A phenylalanine on a loop lay at the heart of the binding site on this bacterial peptidase A2 domain-containing protein. The binder was a 68-residue minibinder that met it with two helices. All structures and binding outcomes described here were computed, with no affinity measurements behind them.

The target sequence was: MYKKYTSLTAFPYYFNGSVYFPVIPLVFIAGEKRIRSQALVDSGATISIFGEETANSLGIDIILGKKTILGGVGGRIVGYIHNVKVRIAGKEFFCPIVFSHEYLVSFNLLGREAVFRQFKIIFEEKKNLLKLE

The starting binder was: MSSIKAMKREEIRQLERLKAKFEAIARDPDASEEEKKEARRKIKIVEANKAMLREMYQSWMEEAEAQQ

Backbone model:
Amino acid sequence: MYKKYTSLTAFPYYFNGSVYFPVIPLVFIAGEKRIRSQALVDSGATISIFGEETANSLGIDIILGKKTILGGVGGRIVGYIHNVKVRIAGKEFFCPIVFSHEYLVSFNLLGREAVFRQFKIIFEEKKNLLKLE
Amino acid sequence: MSSIKAMKREEIRQLERLKAKFEAIARDPDASEEEKKEARRKIKIVEANKAMLREMYQSWMEEAEAQQ
């Protein structure tokens, strides 16, 4: 049996002028639509969170998802979970994504749910490189 | 590490500027009661986002320290 990796993909960290972050590209797939995006891979985030512009581009009506509350003691916002098909490192799968009209943070997050079960994720901090197997 | 703190400061600063705009509406005698109510709601949303950002940065700082 041949050892086969259909996708051993390495992503250089994004450099914002000061700090390196494990930001990777992805594609959202909705019917015929293909929307390119990027997000920070964050093991401290339980679920993925994307800005409302992404939902708008996908034709998703945010409030029709499963309502959830984001945040904690310092304040909470309302979000909605949608199960959306994504392509990451050549692999396609459905991922629960929270969209919110109240999410004002400037970056998107890929959290542990679904995404972290699809890959062996390797953070090579010394090389500023993220590997997905 | 100081760069992560600088980035946090800039993100928070942007949210503070947004909050200040809604605070001005909430105090504006020419604004309707509906506009003032919506501004106060928006202020709460900004504060929630600031709290979320602080938690994210704290988590990233703890992970960085654990890599030692």

That phenylalanine, target F107, touched L53, M56 and W60 on the binder's second helix. Earlier in the same helix, N49 hydrogen-bonded to the backbone of target E102 and L104, and R41 formed a salt bridge with E102. From the first helix, M7 rested on target F21, and E11 hydrogen-bonded to target S106.

The first design made the mutation S2E, at the start of the first helix, and predicted affinity was essentially unchanged. Neither side chain made lasting contact with the target. A hydrogen bond from binder E63 to target S43 disappeared at no evident cost, and the mutation was not kept.

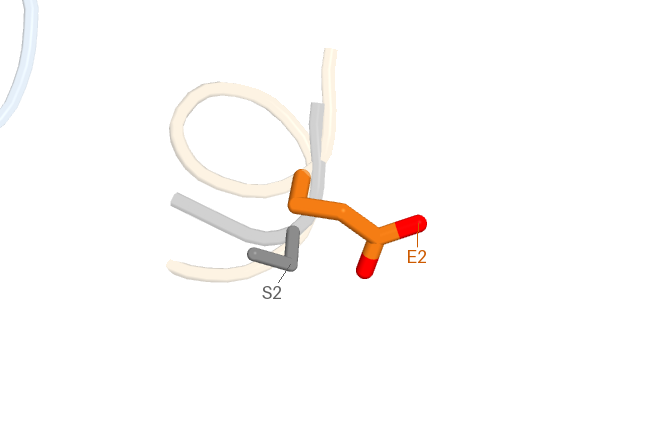
Binder mutation S2E is shown with the old side chain gray and the new one orange; target residues, blue in other close-ups, are too distant to appear. Here and below, any dashes link polar atoms that lie close in one sampled model; some don't hold up in repeat predictions, and the text doesn't count them.

A48E, in the second helix, was predicted to weaken binding. The alanine had fitted against target G75 and R76. Glutamate gained a salt bridge with R76 and touched I77, but left G75, while binder A51 lost target G74 and binder E63 its bond to target S43. A close fit to this glycine-rich loop may have mattered more than a charge pair.

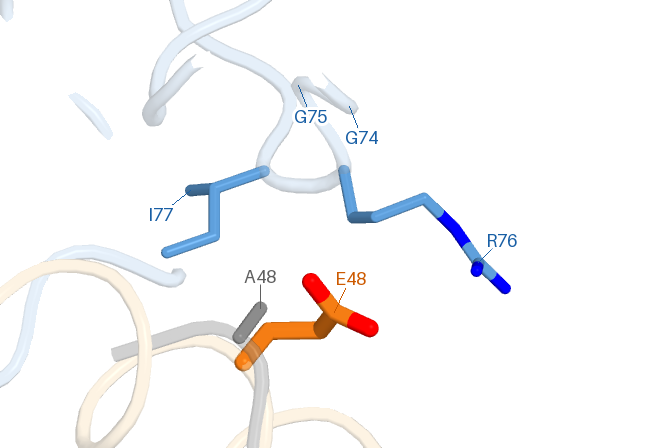
A48E is shown beside target G74, G75, R76 and I77.

With I45V and W60F together, predicted affinity fell. Valine preserved the contacts with target E102 and L104, but phenylalanine kept neither the tryptophan's packing against target L40, D42 and F107 nor its hydrogen bond to D42. The binder shifted, gaining contacts near its N-terminus while its L53 and M56 left F107 and its R41 salt bridge broke. Position 60 seemed the likelier cause, though the mutations were not separated.

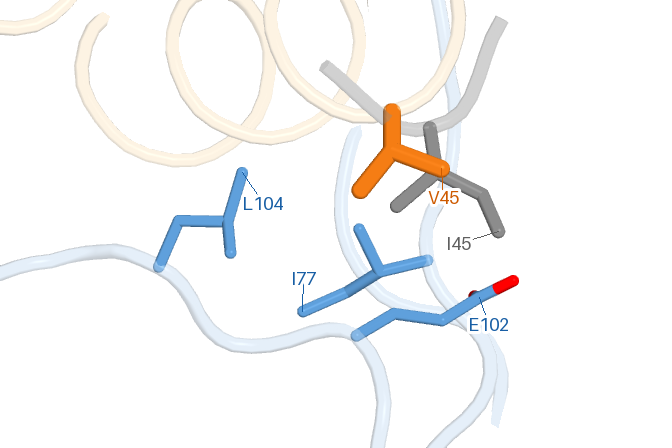
I45V is shown with target I77, E102 and L104.

A design combining L15V, E47S, M52I and M56L was far less likely to bind, by the model. It had no reliable placement on the target, so only the old contacts could be read. Binder L15 had touched target L104, E47 had grazed G74, and the methionines had covered target G71, I77, Y103, F107 and L109. Branched replacements may have followed that surface less well than flexible methionine, but no single mutation could be blamed.

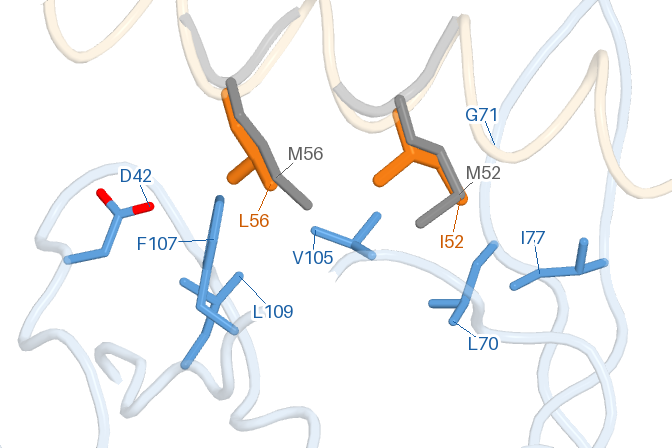
M52I and M56L are shown among target D42, L70, G71, I77, V105, F107 and L109.

W60V alone made the modelled interaction weaker. Valine held none of the tryptophan's contacts with target L40, D42 and F107, and binder M52 lost target G71. A short, branched side chain apparently could not reach the target from this part of the helix.

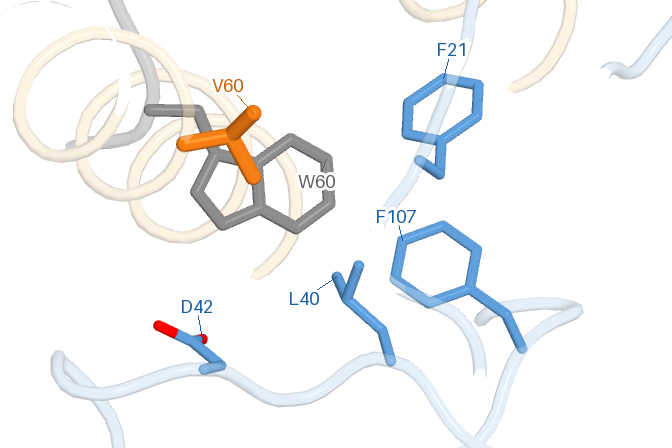
W60V is shown with target F21, L40, D42 and F107.

Predicted affinity fell sharply with L15F, N49V, S59E and E63M, and no dependable complex emerged. Valine could not reproduce the bonds from binder N49 to the target backbone, nor methionine the bond from binder E63 to target S43. The other mutations put a ring beside target L104 and a charge near G44. Any of these could have contributed.

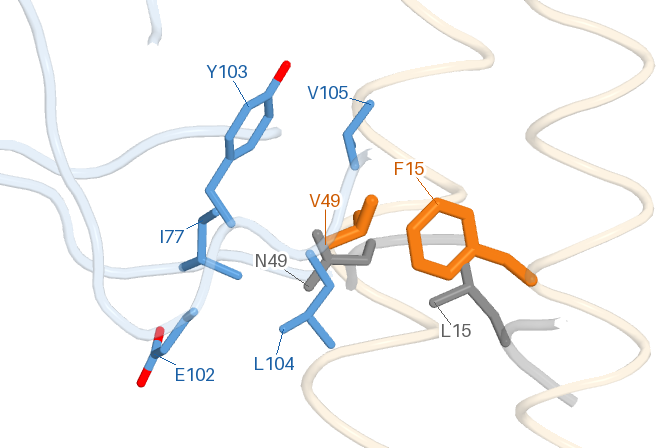
N49V and L15F are shown with target I77, E102, Y103, L104 and V105.

The combination of S3G, M7F, K8F and S59T was predicted to strengthen binding. Where binder M7 had touched only target F21, F7 reached both F21 and F107, and F8 brushed F107 where lysine had made no stable contact. Binder G3 gave up target S18 and only skimmed V19, while T59, like the serine, just reached target G44.

An enlarged aromatic cluster was a plausible source of the gain, although no mutation was tested alone. The gain came even though binder W60 lost its bond to target D42 and its contact with F107. This became the best design so far, and all four mutations were carried forward.

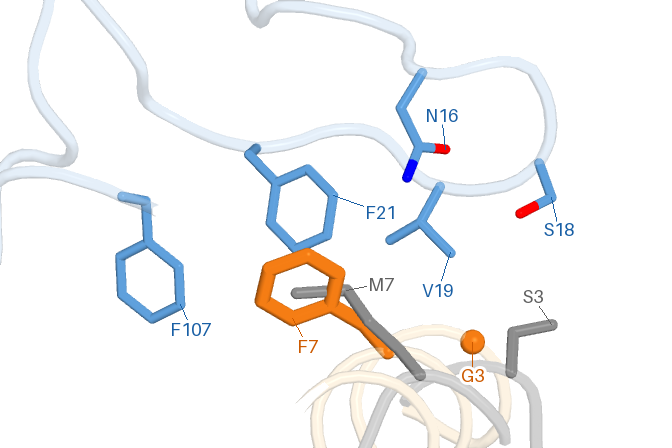
M7F and S3G are shown with target N16, S18, V19, F21 and F107.

Adding I4E and N49H made binding far less likely, by the model, which found no convincing arrangement of the two chains. Binder I4 had lain against target V19, a nonpolar partner poorly suited to glutamate. At binder position 49, the asparagine amide could both donate and accept hydrogen bonds along the target backbone, in a geometry that histidine may not have matched. Either loss could have been responsible.

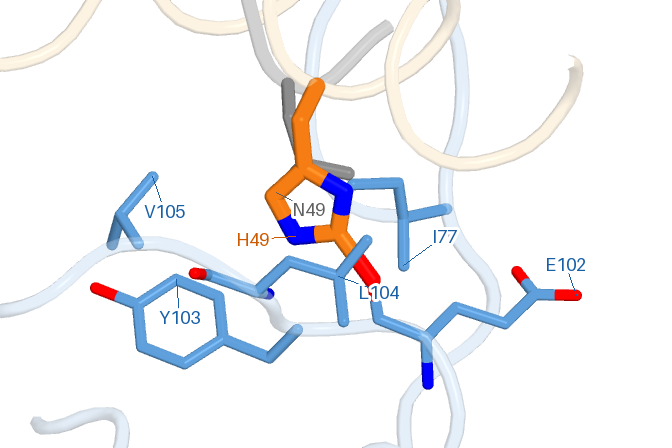
N49H is shown with target I77, E102, Y103, L104 and V105.

G3P, A48Y, N49M and M52L together were predicted to weaken binding greatly, and the binder again could not be placed with confidence. Tyrosine added bulk where alanine had met target G75 and R76, methionine removed the amide that bonded to the target backbone, and leucine reshaped the side chain facing target I77 and Y103. Designs replacing binder N49 had consistently fared very poorly, which suggested an anchoring role, but each carried other mutations.

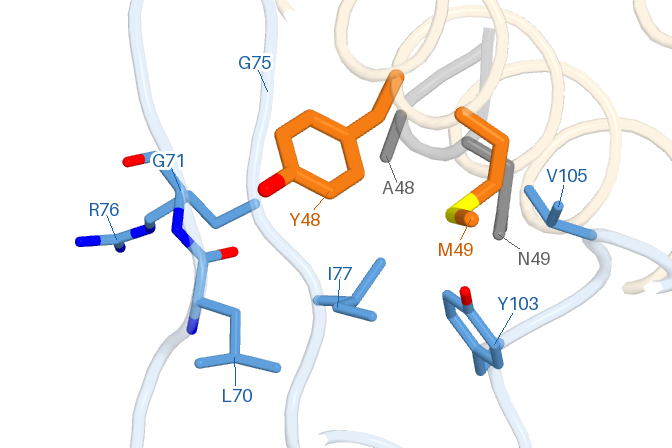
A48Y and N49M are shown among target L70, G71, G75, R76, I77, Y103 and V105.

With M56T, in the second helix, predicted affinity fell. Methionine had lain across target F107 and L109, whereas the shorter, more polar threonine only grazed D42. Binder N49 picked up target Y103, but this apparently did not repay the lost hydrophobic packing.

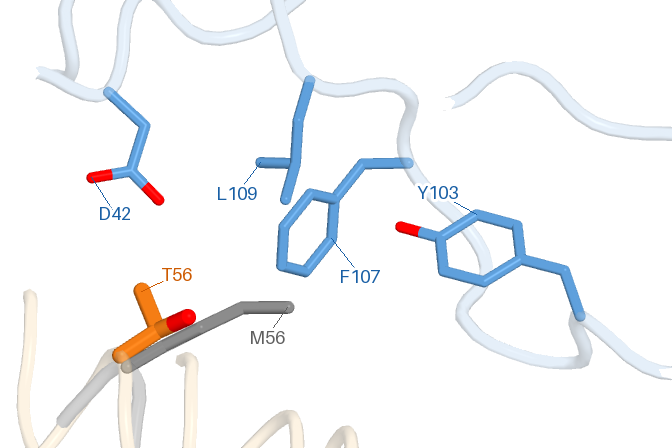
M56T is shown with target D42, Y103, F107 and L109.

L18M and V46I, one in each helix, left the modelled interaction about as strong as before. Both positions were at the fringe of target L104 before and after, so these conservative exchanges probably had little to act on. Neither was retained.

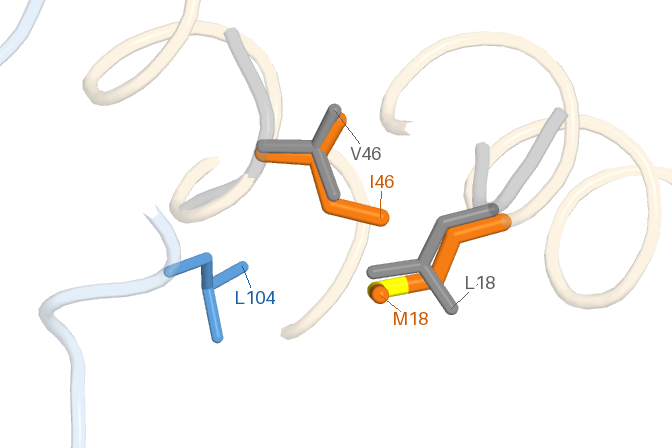
L18M and V46I are shown beside target L104.

The first-helix pair F7Y and Q14H was predicted to weaken binding. Tyrosine kept target F21 and F107 and added L40, and histidine reached target S106 where glutamine had no regular partner. Binder A6 and E11 also gained packing. However, binder R41 lost its salt bridge with target E102, and binder M56 left F107. Those losses may have outweighed the additions, though the contacts gave no clear explanation.

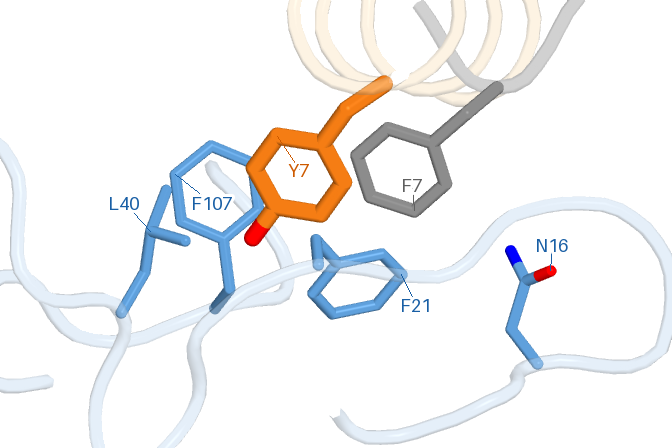
F7Y is shown with target N16, F21, L40 and F107.

When M56T was paired with W60R, predicted affinity rose. Tryptophan had by now been resting on target P22 and L40; arginine kept P22 and formed a salt bridge with target E125. Threonine gave up the methionine's contact with target L109, but here it touched F107 and hydrogen-bonded to D42. Binder F8 settled onto F107 and T59 onto target S43 and G44, while binder E11 and A51 lost some packing.

Since M56T alone had been unfavorable, W60R made the difference in that background, probably by reaching the acidic E125 and perhaps by letting threonine sit closer. Arginine was not tested alongside M56. Both mutations passed into the best design so far.

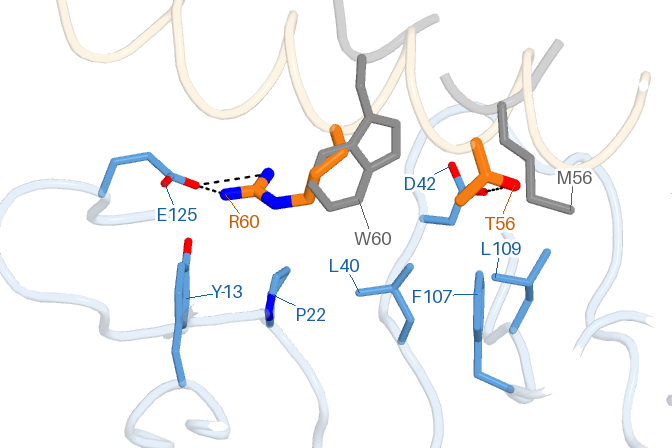
W60R and M56T are shown with target Y13, P22, L40, D42, F107, L109 and E125.

R60K made the modelled interaction weaker. Lysine preserved the charge but not the salt bridge with target E125, lying instead against P22 and L40 and bonding to the backbone of V41. Binder L53, T59 and A64 lost contacts, although N49 and A51 gained some. The longer reach and broad guanidinium group of arginine seemed to matter beyond charge alone.

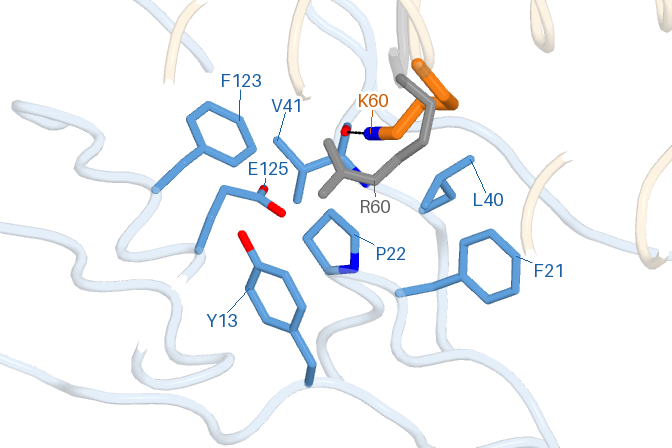
R60K is shown with target Y13, F21, P22, L40, V41, F123 and E125.

With E11S and R60Y, predicted affinity fell steeply. Serine only skimmed target S106 and F107, losing the glutamate's hydrogen bond to S106. Tyrosine touched target L40 in place of P22 and E125, and binder E63 and A64 lost their packing against target F123 and E125. Removing a polar link from each helix at once may explain the size of the drop.

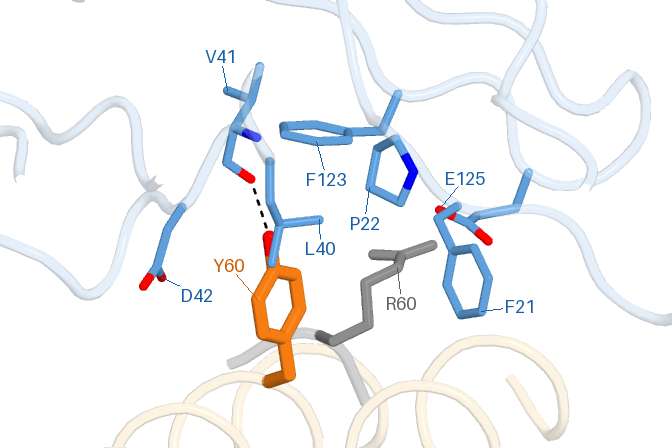
R60Y is shown with target F21, P22, L40, V41, D42, F123 and E125.

A64P, late in the second helix, made the design far less likely to bind, by the model. Alanine had rested on target E125, whereas proline had no lasting contact. Binder E63 and Q67 also lost their hydrogen bonds to the backbone of target S43 and F123, respectively. Proline lacks the amide hydrogen that a helix needs, so it probably disturbed this whole segment.

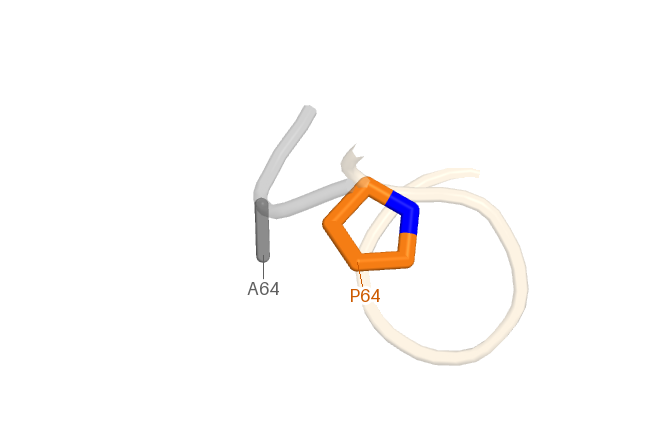
A64P is shown with the old binder laid onto the new pose and no target residue near enough to draw.

E11D and I45M were predicted to weaken binding. Aspartate still hydrogen-bonded to target S106 and added a bond to its backbone, while methionine touched target I77 and E102 just as isoleucine had. The contacts did not account for the decline or show which mutation caused it.

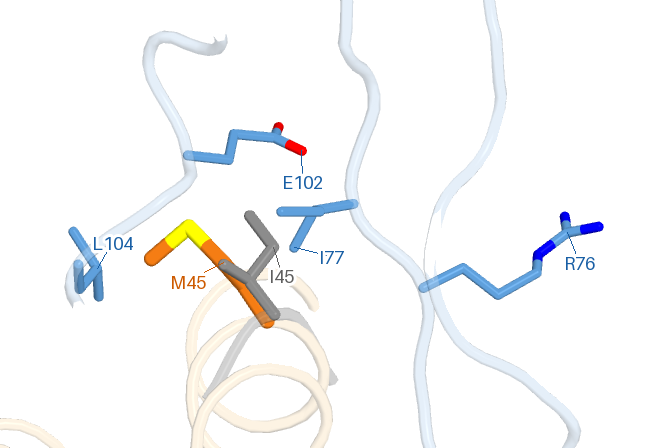
I45M is shown with target R76, I77, E102 and L104.

With Q67N, near the binder's C-terminus, the modelled interaction got stronger. Glutamine had bonded to the backbone of target F123 and lain along F123, E124 and E125. Asparagine stayed against F123, and its own backbone now hydrogen-bonded to that of E125. The shorter side chain may have let the two main chains approach each other. The mutation was kept.

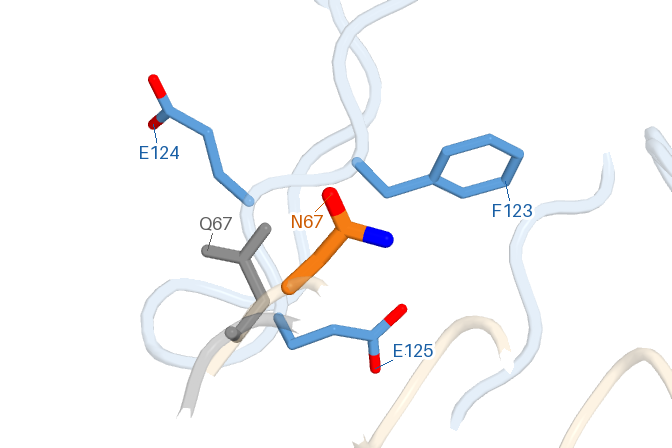
Q67N is shown with target F123, E124 and E125.

This design was the best overall, carrying S3G, M7F, K8F, M56T, S59T, W60R and Q67N. It was predicted to bind far better than the starting binder, through a confidently modelled interface.

Its sequence was: MSGIKAFFREEIRQLERLKAKFEAIARDPDASEEEKKEARRKIKIVEANKAMLRETYQTRMEEAEANQ

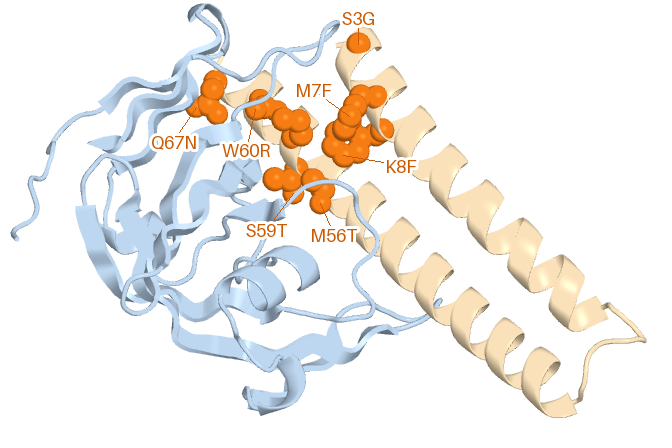
The whole final complex is shown with the target pale blue, the binder pale orange and the side chains that differ from the start as orange spheres.

Against this target, the predictions favored a hydrophobic center bordered by well-placed polar groups. Phenylalanines at binder positions 7 and 8, introduced within a larger set of mutations, covered target F21 and F107, supported by nonpolar I4 and L53. Binder L15 met target L104, and M52 lay across target L70, I77 and Y103. Around them, the favored designs kept a small alanine at 48 against target G75 and R76, asparagine at 49 for the backbone of target E102 and L104, glutamate at 11 for target S106, and R41 and I45 facing target E102.

Toward the binder's C-terminus, the predictions favored arginine at 60 reaching target E125, with threonine at 56 favored only in its company. Beyond it came E63 bonded to target S43, a helix-compatible alanine at 64, and asparagine at 67 beside target F123. They argued against glutamate at 48, valine or lysine at 60, proline at 64, and combinations that replaced N49. Added contacts alone did not reliably raise predicted affinity, especially when established ones were lost in exchange.